Changing a minibinder one residue at a time against a Shewanella avidin-family protein

A histidine is the landmark of this site, set in one of the β-strands that make up most of the binding surface. The target is an avidin/streptavidin family protein from Shewanella (the sequence may be one domain of it), and the binder is a 63-residue minibinder. All structures and outcomes here are computer predictions, with no experimental check.

Target sequence: MTKRTYFSMIVLLISSINYQLTSYATDTLVPSTKKEDTLIGAWYNFNAHGCSSMYITQESKKGRLTGDFANGQAGWCAKPEQWFPLTGHMIGDNALTFTVNWQNDSQDCQSYTVWDGEIKDGILYTNWVLTSTNGGKTYHGEDTFYRECKCRHCPTP

Starting binder: MTEEERKAYLREIWKAIMELLKRGDTSALEILKEINGGQMPSDEFTDEQLKKLYDALKAKLKQ

Predicted complex (target, then binder):
């Protein structure tokens, strides 16, 4: 049984009655365990260079996100298995942004990554930009995040 | 400002931040420091903060 925690989308669009309307429409027709739409929990990215983990630990009523992120790729400053604070925000029904400042108690990579993404069928598709705070180069790319780890190892807290 | 207008501002603000960062222009981060102490844009920003942030980011995009 999959647990999904939220409806998505425009569940808040009906100003006066969004609470029941969302529950009625989805629950009666689709016992798809509507609670499985929660952002809370683990999200995993994988590619040829390594696997990263993102844990969203809080989502506020108005869409603010907090959590932690571990880069799984070797060969750059943010070492694997190190966790960095993540903050973000829902900016649409299934659109969100989130940011990691690559600084924690152990290291400071003097850089930020910002992801801009969309969730489709439980998969988070993103574009990202990594920028240096010391005037260095910027980098950009694409990351896709899944709810299950598809690597031999994904960082865990 | 209406809730829909606030959401549109937030969406446009984040798009502008991403575009500036893709250009290598970190002034987006400096603008955030000036507007609200460096906090990322969220629904906790006042209408005035959203408008100021939007206007500043759009001005940078036109440079």
């Amino acid at each position: 049984m999959t647990k999904r925690t939220y409806f998505s989308m425009i569940v808040l669009l009906i100003s006066s009655i969004n609470y029941q309307l969302t529950s009625y429409a989805t629950d009666t027709l689709v016992p798809s365990t509507k609670k499985e739409d929660t952002l809370i929990g683990a999200w995993y990215n994988f590619n040829a260079h390594g696997c990263s983990s993102m844990y969203i630990t809080q989502e506020s009523k108005k869409g603010r996100l907090t959590g932690d992120f571990a880069n799984g790729q070797a060969g750059w400053c943010a070492k694997p298995e190190q966790w960095f604070p993540l903050t973000g925000h829902m900016i649409g029904d299934n659109a969100l942004t989130f940011t990691v400042n690559w600084q924690n108690d152990s290291q400071d990579c003097q850089s930020y990554t910002v992801w801009d993404g969309e969730i489709k069928d439980g998969i988070l598709y993103t574009n990202w930009v990594l920028t240096s705070t010391n005037g260095g180069k910027t980098y950009h790319g694409e990351d896709t995040f899944y709810r299950e780890c598809k690597c031999r190892h994904c960082p865990t807290p | 400002m209406t809730e829909e207008e606030r959401k549109a501002y937030l969406r446009e603000i984040w798009k502008a931040i991403m575009e500036l960062l893709k250009r290598g222009d970190t002034s987006a981060l400096e603008i955030l420091k000036e507007i609200n102490g460096g906090q990322m844009p969220s629904d906790e920003f006042t209408d005035e903060q959203l408008k100021k942030l939007y206007d500043a980011l759009k001005a940078k995009l036109k440079q």

That histidine is the target's His89. The binder's loop meets it through Ser42 and Asp43, while helix 1 lies across the target's Ile91, Thr97, Val114, Asp116, Trp128 and Val129, and helix 2 reaches its Tyr112. Every change is made in the binder, and each mutant is compared with the running best, initially the starting design.

Our calculations indicate that L21Q disfavors complex formation. Leu21, in helix 1, packs on the target's Val129, whereas the glutamine mutant has no reliable pose. A polar amide is probably a poor substitute for leucine beside a valine, so Leu21 stays.

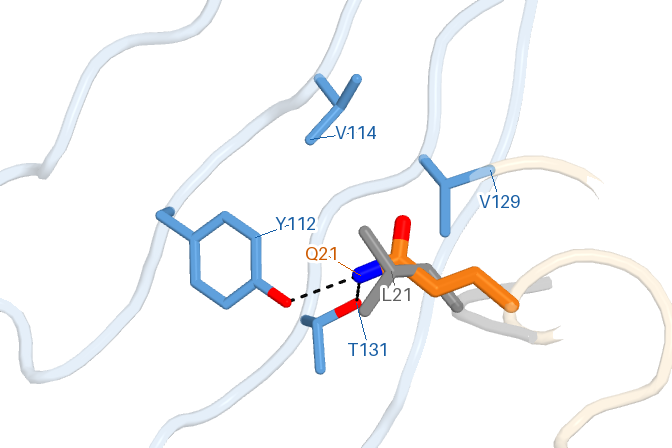
L21Q near the target's Tyr112, Val114, Val129 and Thr131, with the old side chain gray, the new one orange and target residues blue. In every panel, a dashed line is a polar contact in that particular model; the text counts only contacts that most of the models share.

For L29I, the predicted outcome is essentially no change in affinity. Leu29, in helix 2, rests against the target's Tyr112, and isoleucine makes no consistent target contact. That packing seems to count for little at this stage, but with nothing gained, leucine is kept.

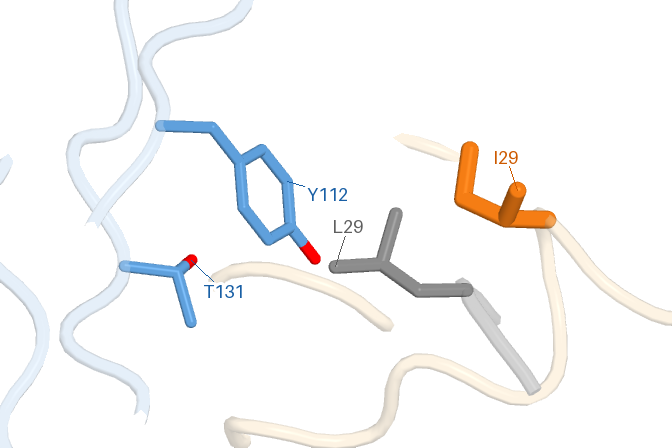
L29I with the target's Tyr112 and Thr131.

Swapped into the running best, D43Y does little to alter predicted binding. The loop's Asp43 packs on the target's Lys62 and His89 and makes a backbone hydrogen bond to His89. The tyrosine mutant cannot be placed with confidence, so the tie says little about whether a ring fits here. Asp43 remains.

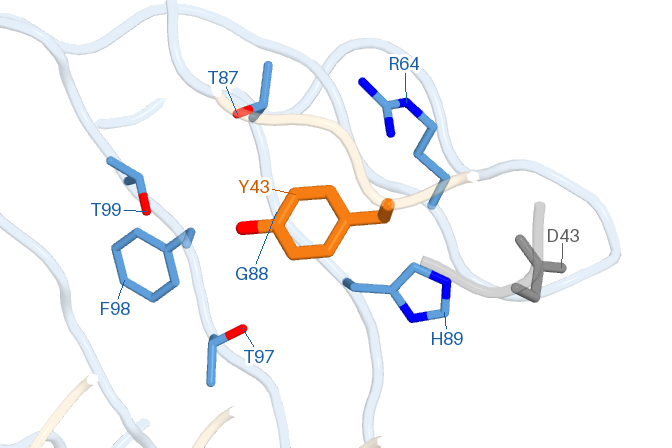
D43Y laid onto the earlier design's pose, near the target's Arg64, Thr87, His89 and Thr99.

The W14H mutant is predicted to be a worse binder than the running best. Trp14, in helix 1, covers the target's Ile91, Thr97 and Val114; with histidine, the docking is uncertain. The smaller, more polar ring presumably cannot span these branched side chains as the indole does, and the change is dropped.

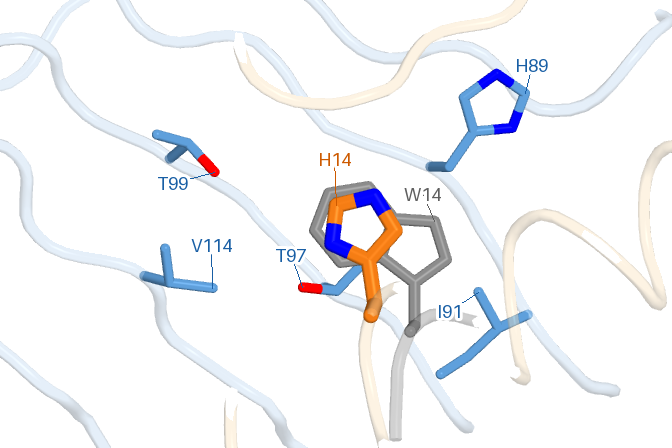
W14H with the target's His89, Ile91, Thr97, Thr99 and Val114.

The computed effect of M18I on binding is about neutral. Met18, a turn further along helix 1, lies against the target's Val114, Asp116 and Trp128. The isoleucine mutant gives no dependable pose, leaving no contacts to explain the tie. Methionine is retained.

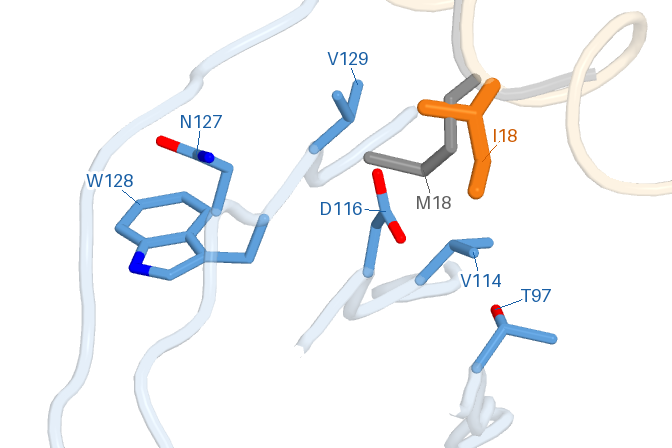
M18I with the target's Val114, Asp116, Trp128 and Val129.

In terms of predicted binding, K22L is neither a gain nor a loss. Lys22 of helix 1 packs on the target's Val129. Leucine might seem a natural partner for valine, but the mutant's position on the target is unresolved, and it is not adopted.

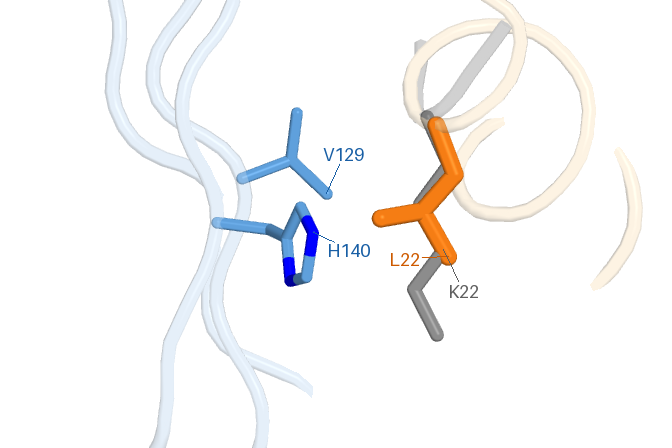
K22L with the target's Val129 and His140.

The calculations indicate that R11K is roughly neutral toward complex formation. Arg11, in helix 1, hydrogen-bonds to the backbone of the target's Ile91. Lysine packs on that residue instead, and the binder's Leu10 picks up a contact with His89. The new packing may offset the lost bond. The starting design remains the running best.

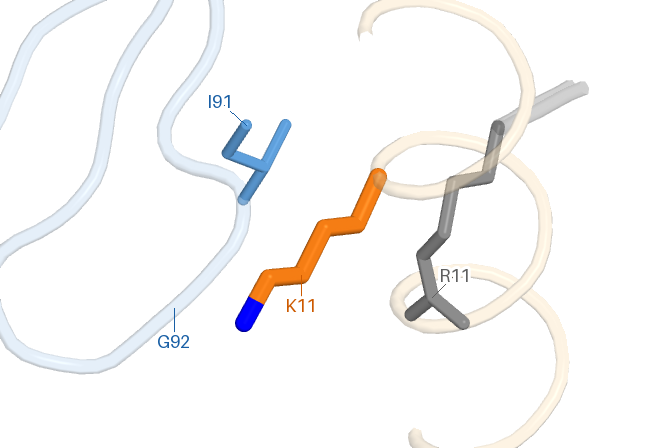
R11K with the target's Ile91 and Gly92.

With E44R, the prediction is a gain of affinity. Glu44, in the loop, only grazes the target's Arg64, while the new arginine packs against it. This brings like charges together, so simple electrostatics does not explain the gain. Arginines can associate through their flat guanidinium groups and long aliphatic stems, which may outweigh the repulsion here. E44R is carried forward.

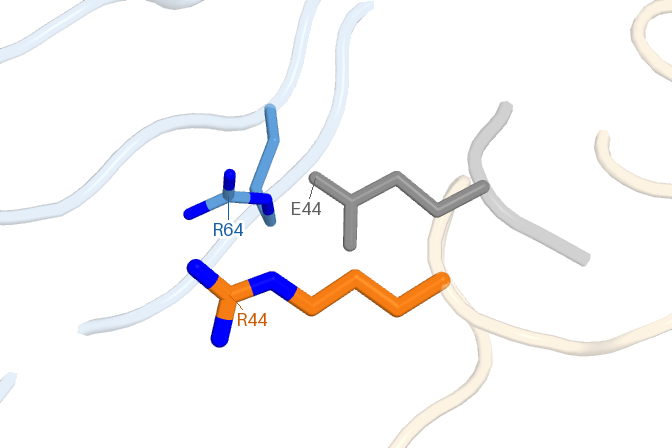
E44R with the target's Arg64.

Introduced into this new running best, M18K greatly boosts predicted binding. Met18 here packs on the target's Val114, Asp116, Trp128 and Val129. Lysine keeps all of that and adds a salt bridge to Asp116 and a hydrogen bond to the backbone of Asn127. Elsewhere, the binder's Trp14 gains contact with Gly88, Phe98 and Thr99, while Leu21 leaves Val129.

Lysine probably suits this spot because its carbon chain packs like methionine's and its charged tip satisfies the aspartate, something neither methionine nor isoleucine can do. M18K joins E44R in the running best.

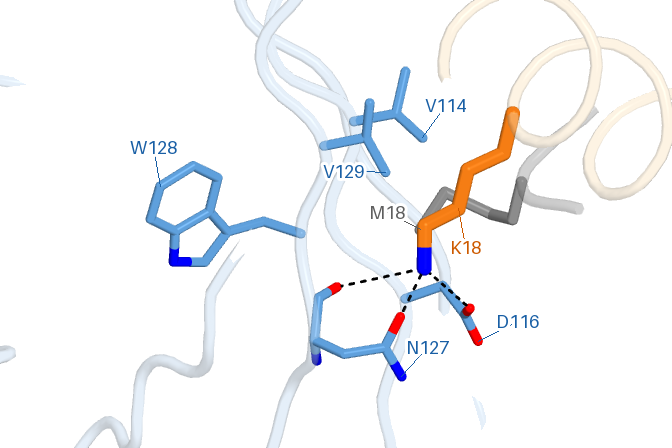
M18K with the target's Val114, Asp116, Asn127, Trp128 and Val129.

The R44Y mutant is expected to be a far worse binder than the running best. Arg44 lies against the target's Arg64, and tyrosine leaves the complex without a trustworthy pose. An aromatic ring could in principle stack on arginine and would remove the charge repulsion, but the flexible arginine may simply fit this loop better. Arg44 stays.

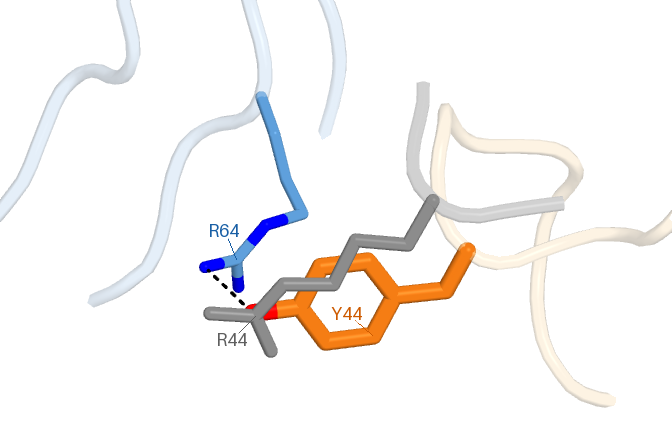
R44Y with the target's Arg64.

The modelled effect of M40F on binding is strongly positive. Met40, in the loop, packs on the target's Thr99 and Tyr112. Phenylalanine keeps those contacts and also reaches Val114, which the binder's Trp14 and Lys18 already touch. A broad, rigid ring likely fills this space better and joins the loop's packing to that of helix 1. M40F is carried forward alongside M18K and E44R.

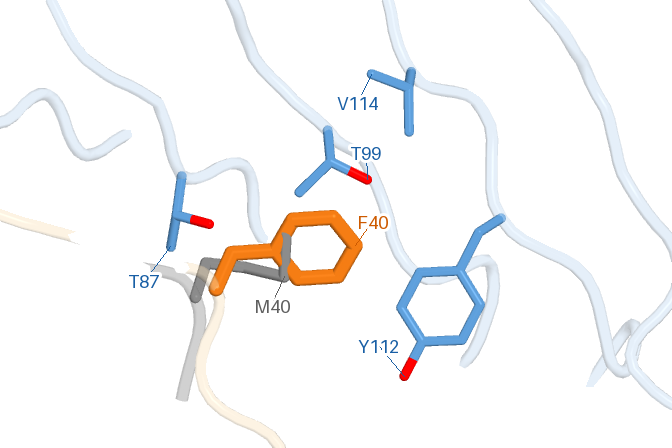
M40F with the target's Thr87, Thr99, Tyr112 and Val114.

In terms of predicted binding, L10Y is a large step backward. Leu10, in helix 1, sits against the target's His89, and the tyrosine mutant has no well-defined placement. The longer ring may crowd a histidine that the binder's loop also contacts. Leucine is kept.

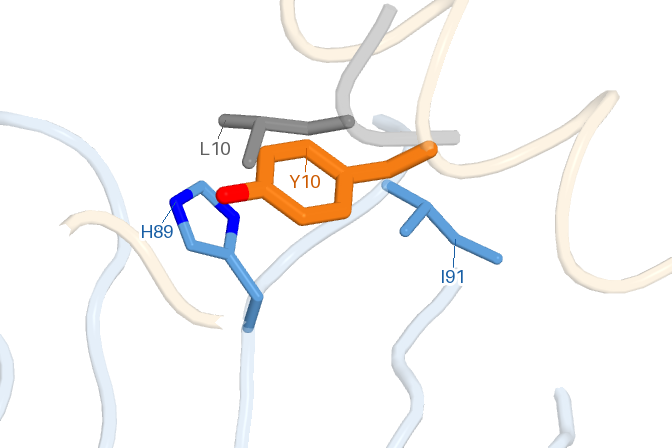
L10Y with the target's His89 and Ile91.

Our calculations indicate that F40Y strongly disfavors complex formation. Phe40 nestles among the target's Thr99, Tyr112 and Val114, but with tyrosine no convincing pose emerges. The only addition is a hydroxyl, which may lack room or a hydrogen-bond partner in a spot that accepts nonpolar methionine and phenylalanine. Phe40 stays.

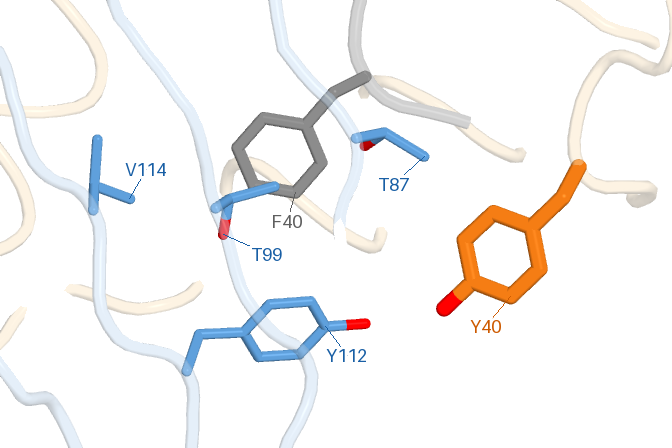
F40Y laid onto the earlier design's pose, with the target's Thr87, Thr99, Tyr112 and Val114.

For L29K, the predicted outcome is a large loss of affinity. Leu29 still packs on the target's Tyr112, whereas the lysine mutant docks ambiguously. Since isoleucine gave up that contact at little cost, albeit in the starting design, the trouble may be the charge, either at the interface or within the binder's own helix packing. The change is discarded.

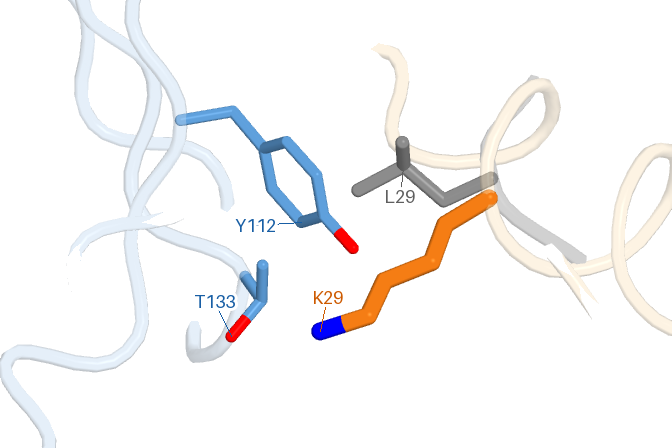
L29K laid onto the earlier design's pose, with the target's Tyr112 and Thr133.

Swapped into the running best, D43N severely impairs predicted binding. Asp43 now hydrogen-bonds to the target's Ser60, packs on Lys62 and Arg64, forms a salt bridge with Arg64 and keeps its backbone bond to His89. The asparagine mutant cannot be positioned reliably. As the shape is nearly the same, the lost charge is the likely cause. D43Y also removed the charge and tied, but in a design that had no such salt bridge to lose. Asp43 is retained.

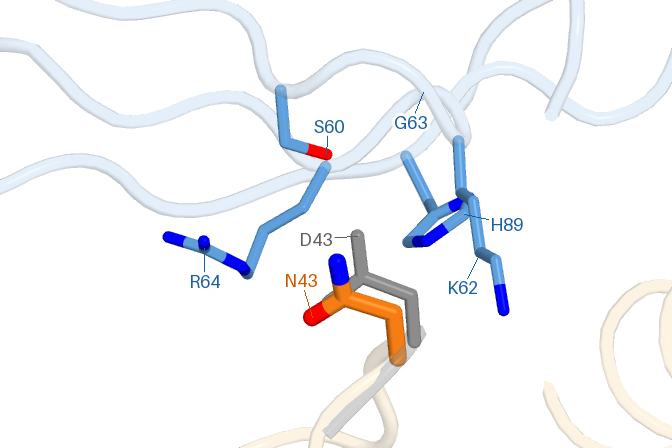
D43N laid onto the earlier design's pose, with the target's Ser60, Lys62, Arg64 and His89.

The S42R mutant is predicted to bind far worse than the running best. The loop's small Ser42 now lies against the target's Arg64, and with arginine the pose is in doubt. Another bulky positive side chain near Arg64 and the binder's own Arg44 may be more than this corner can hold. Serine stays.

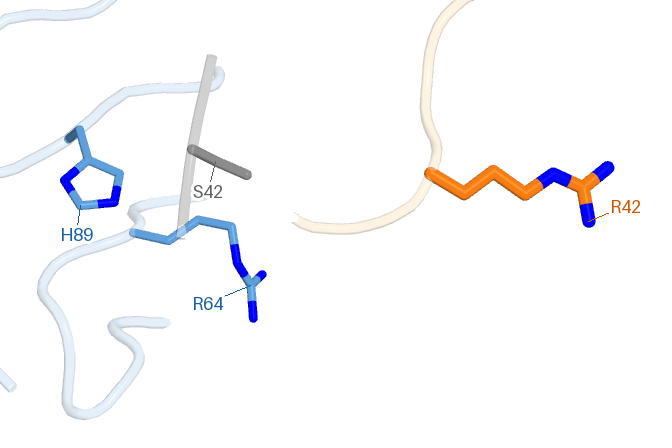
S42R with the target's Arg64 and His89.

The computed effect of K7Y on binding is strongly negative. Lys7, early in helix 1, has no persistent target contact, while tyrosine packs on the target's His89. The contacts do not explain the loss, but they show that an added contact need not help. Lys7 is kept.

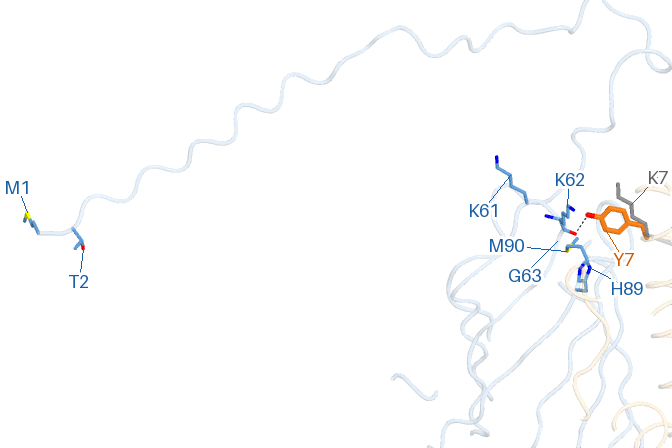
K7Y with the target's Lys61, Lys62, His89 and Met90.

The best design overall carries M18K, M40F and E44R. It is predicted to bind far better than the start, and its interface is modelled with confidence.

Final binder: MTEEERKAYLREIWKAIKELLKRGDTSALEILKEINGGQFPSDRFTDEQLKKLYDALKAKLKQ

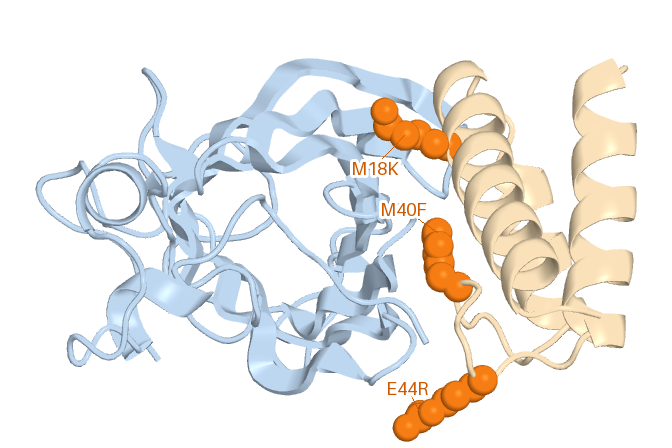
The whole final complex, with the target pale blue, the binder pale orange and the side chains that differ from the start as orange spheres.

So what does this target want? The predictions favor a core of binder Trp14, Lys18 and Phe40 around the target's Val114. That means a large aromatic at 14 to cover Thr97 through Thr99, a long positive side chain at 18 to pack by Trp128 and pair with Asp116, and a nonpolar ring at 40 against Thr99 and Tyr112. In the binder's loop they favor a small residue at 42, a negative charge at 43 for the target's Arg64, and arginine at 44 despite the like charge.

Around that core, the predictions support keeping the binder's leucines at 10, 21 and 29, which end up against the target's His89, Thr131 and Tyr112. Positions 11 and 22 look more forgiving, though they were varied only in the starting design. The changes predicted to hurt are histidine at 14, glutamine at 21, lysine at 29, arginine at 42, asparagine at 43, and tyrosine at 7, 10, 40 or 44.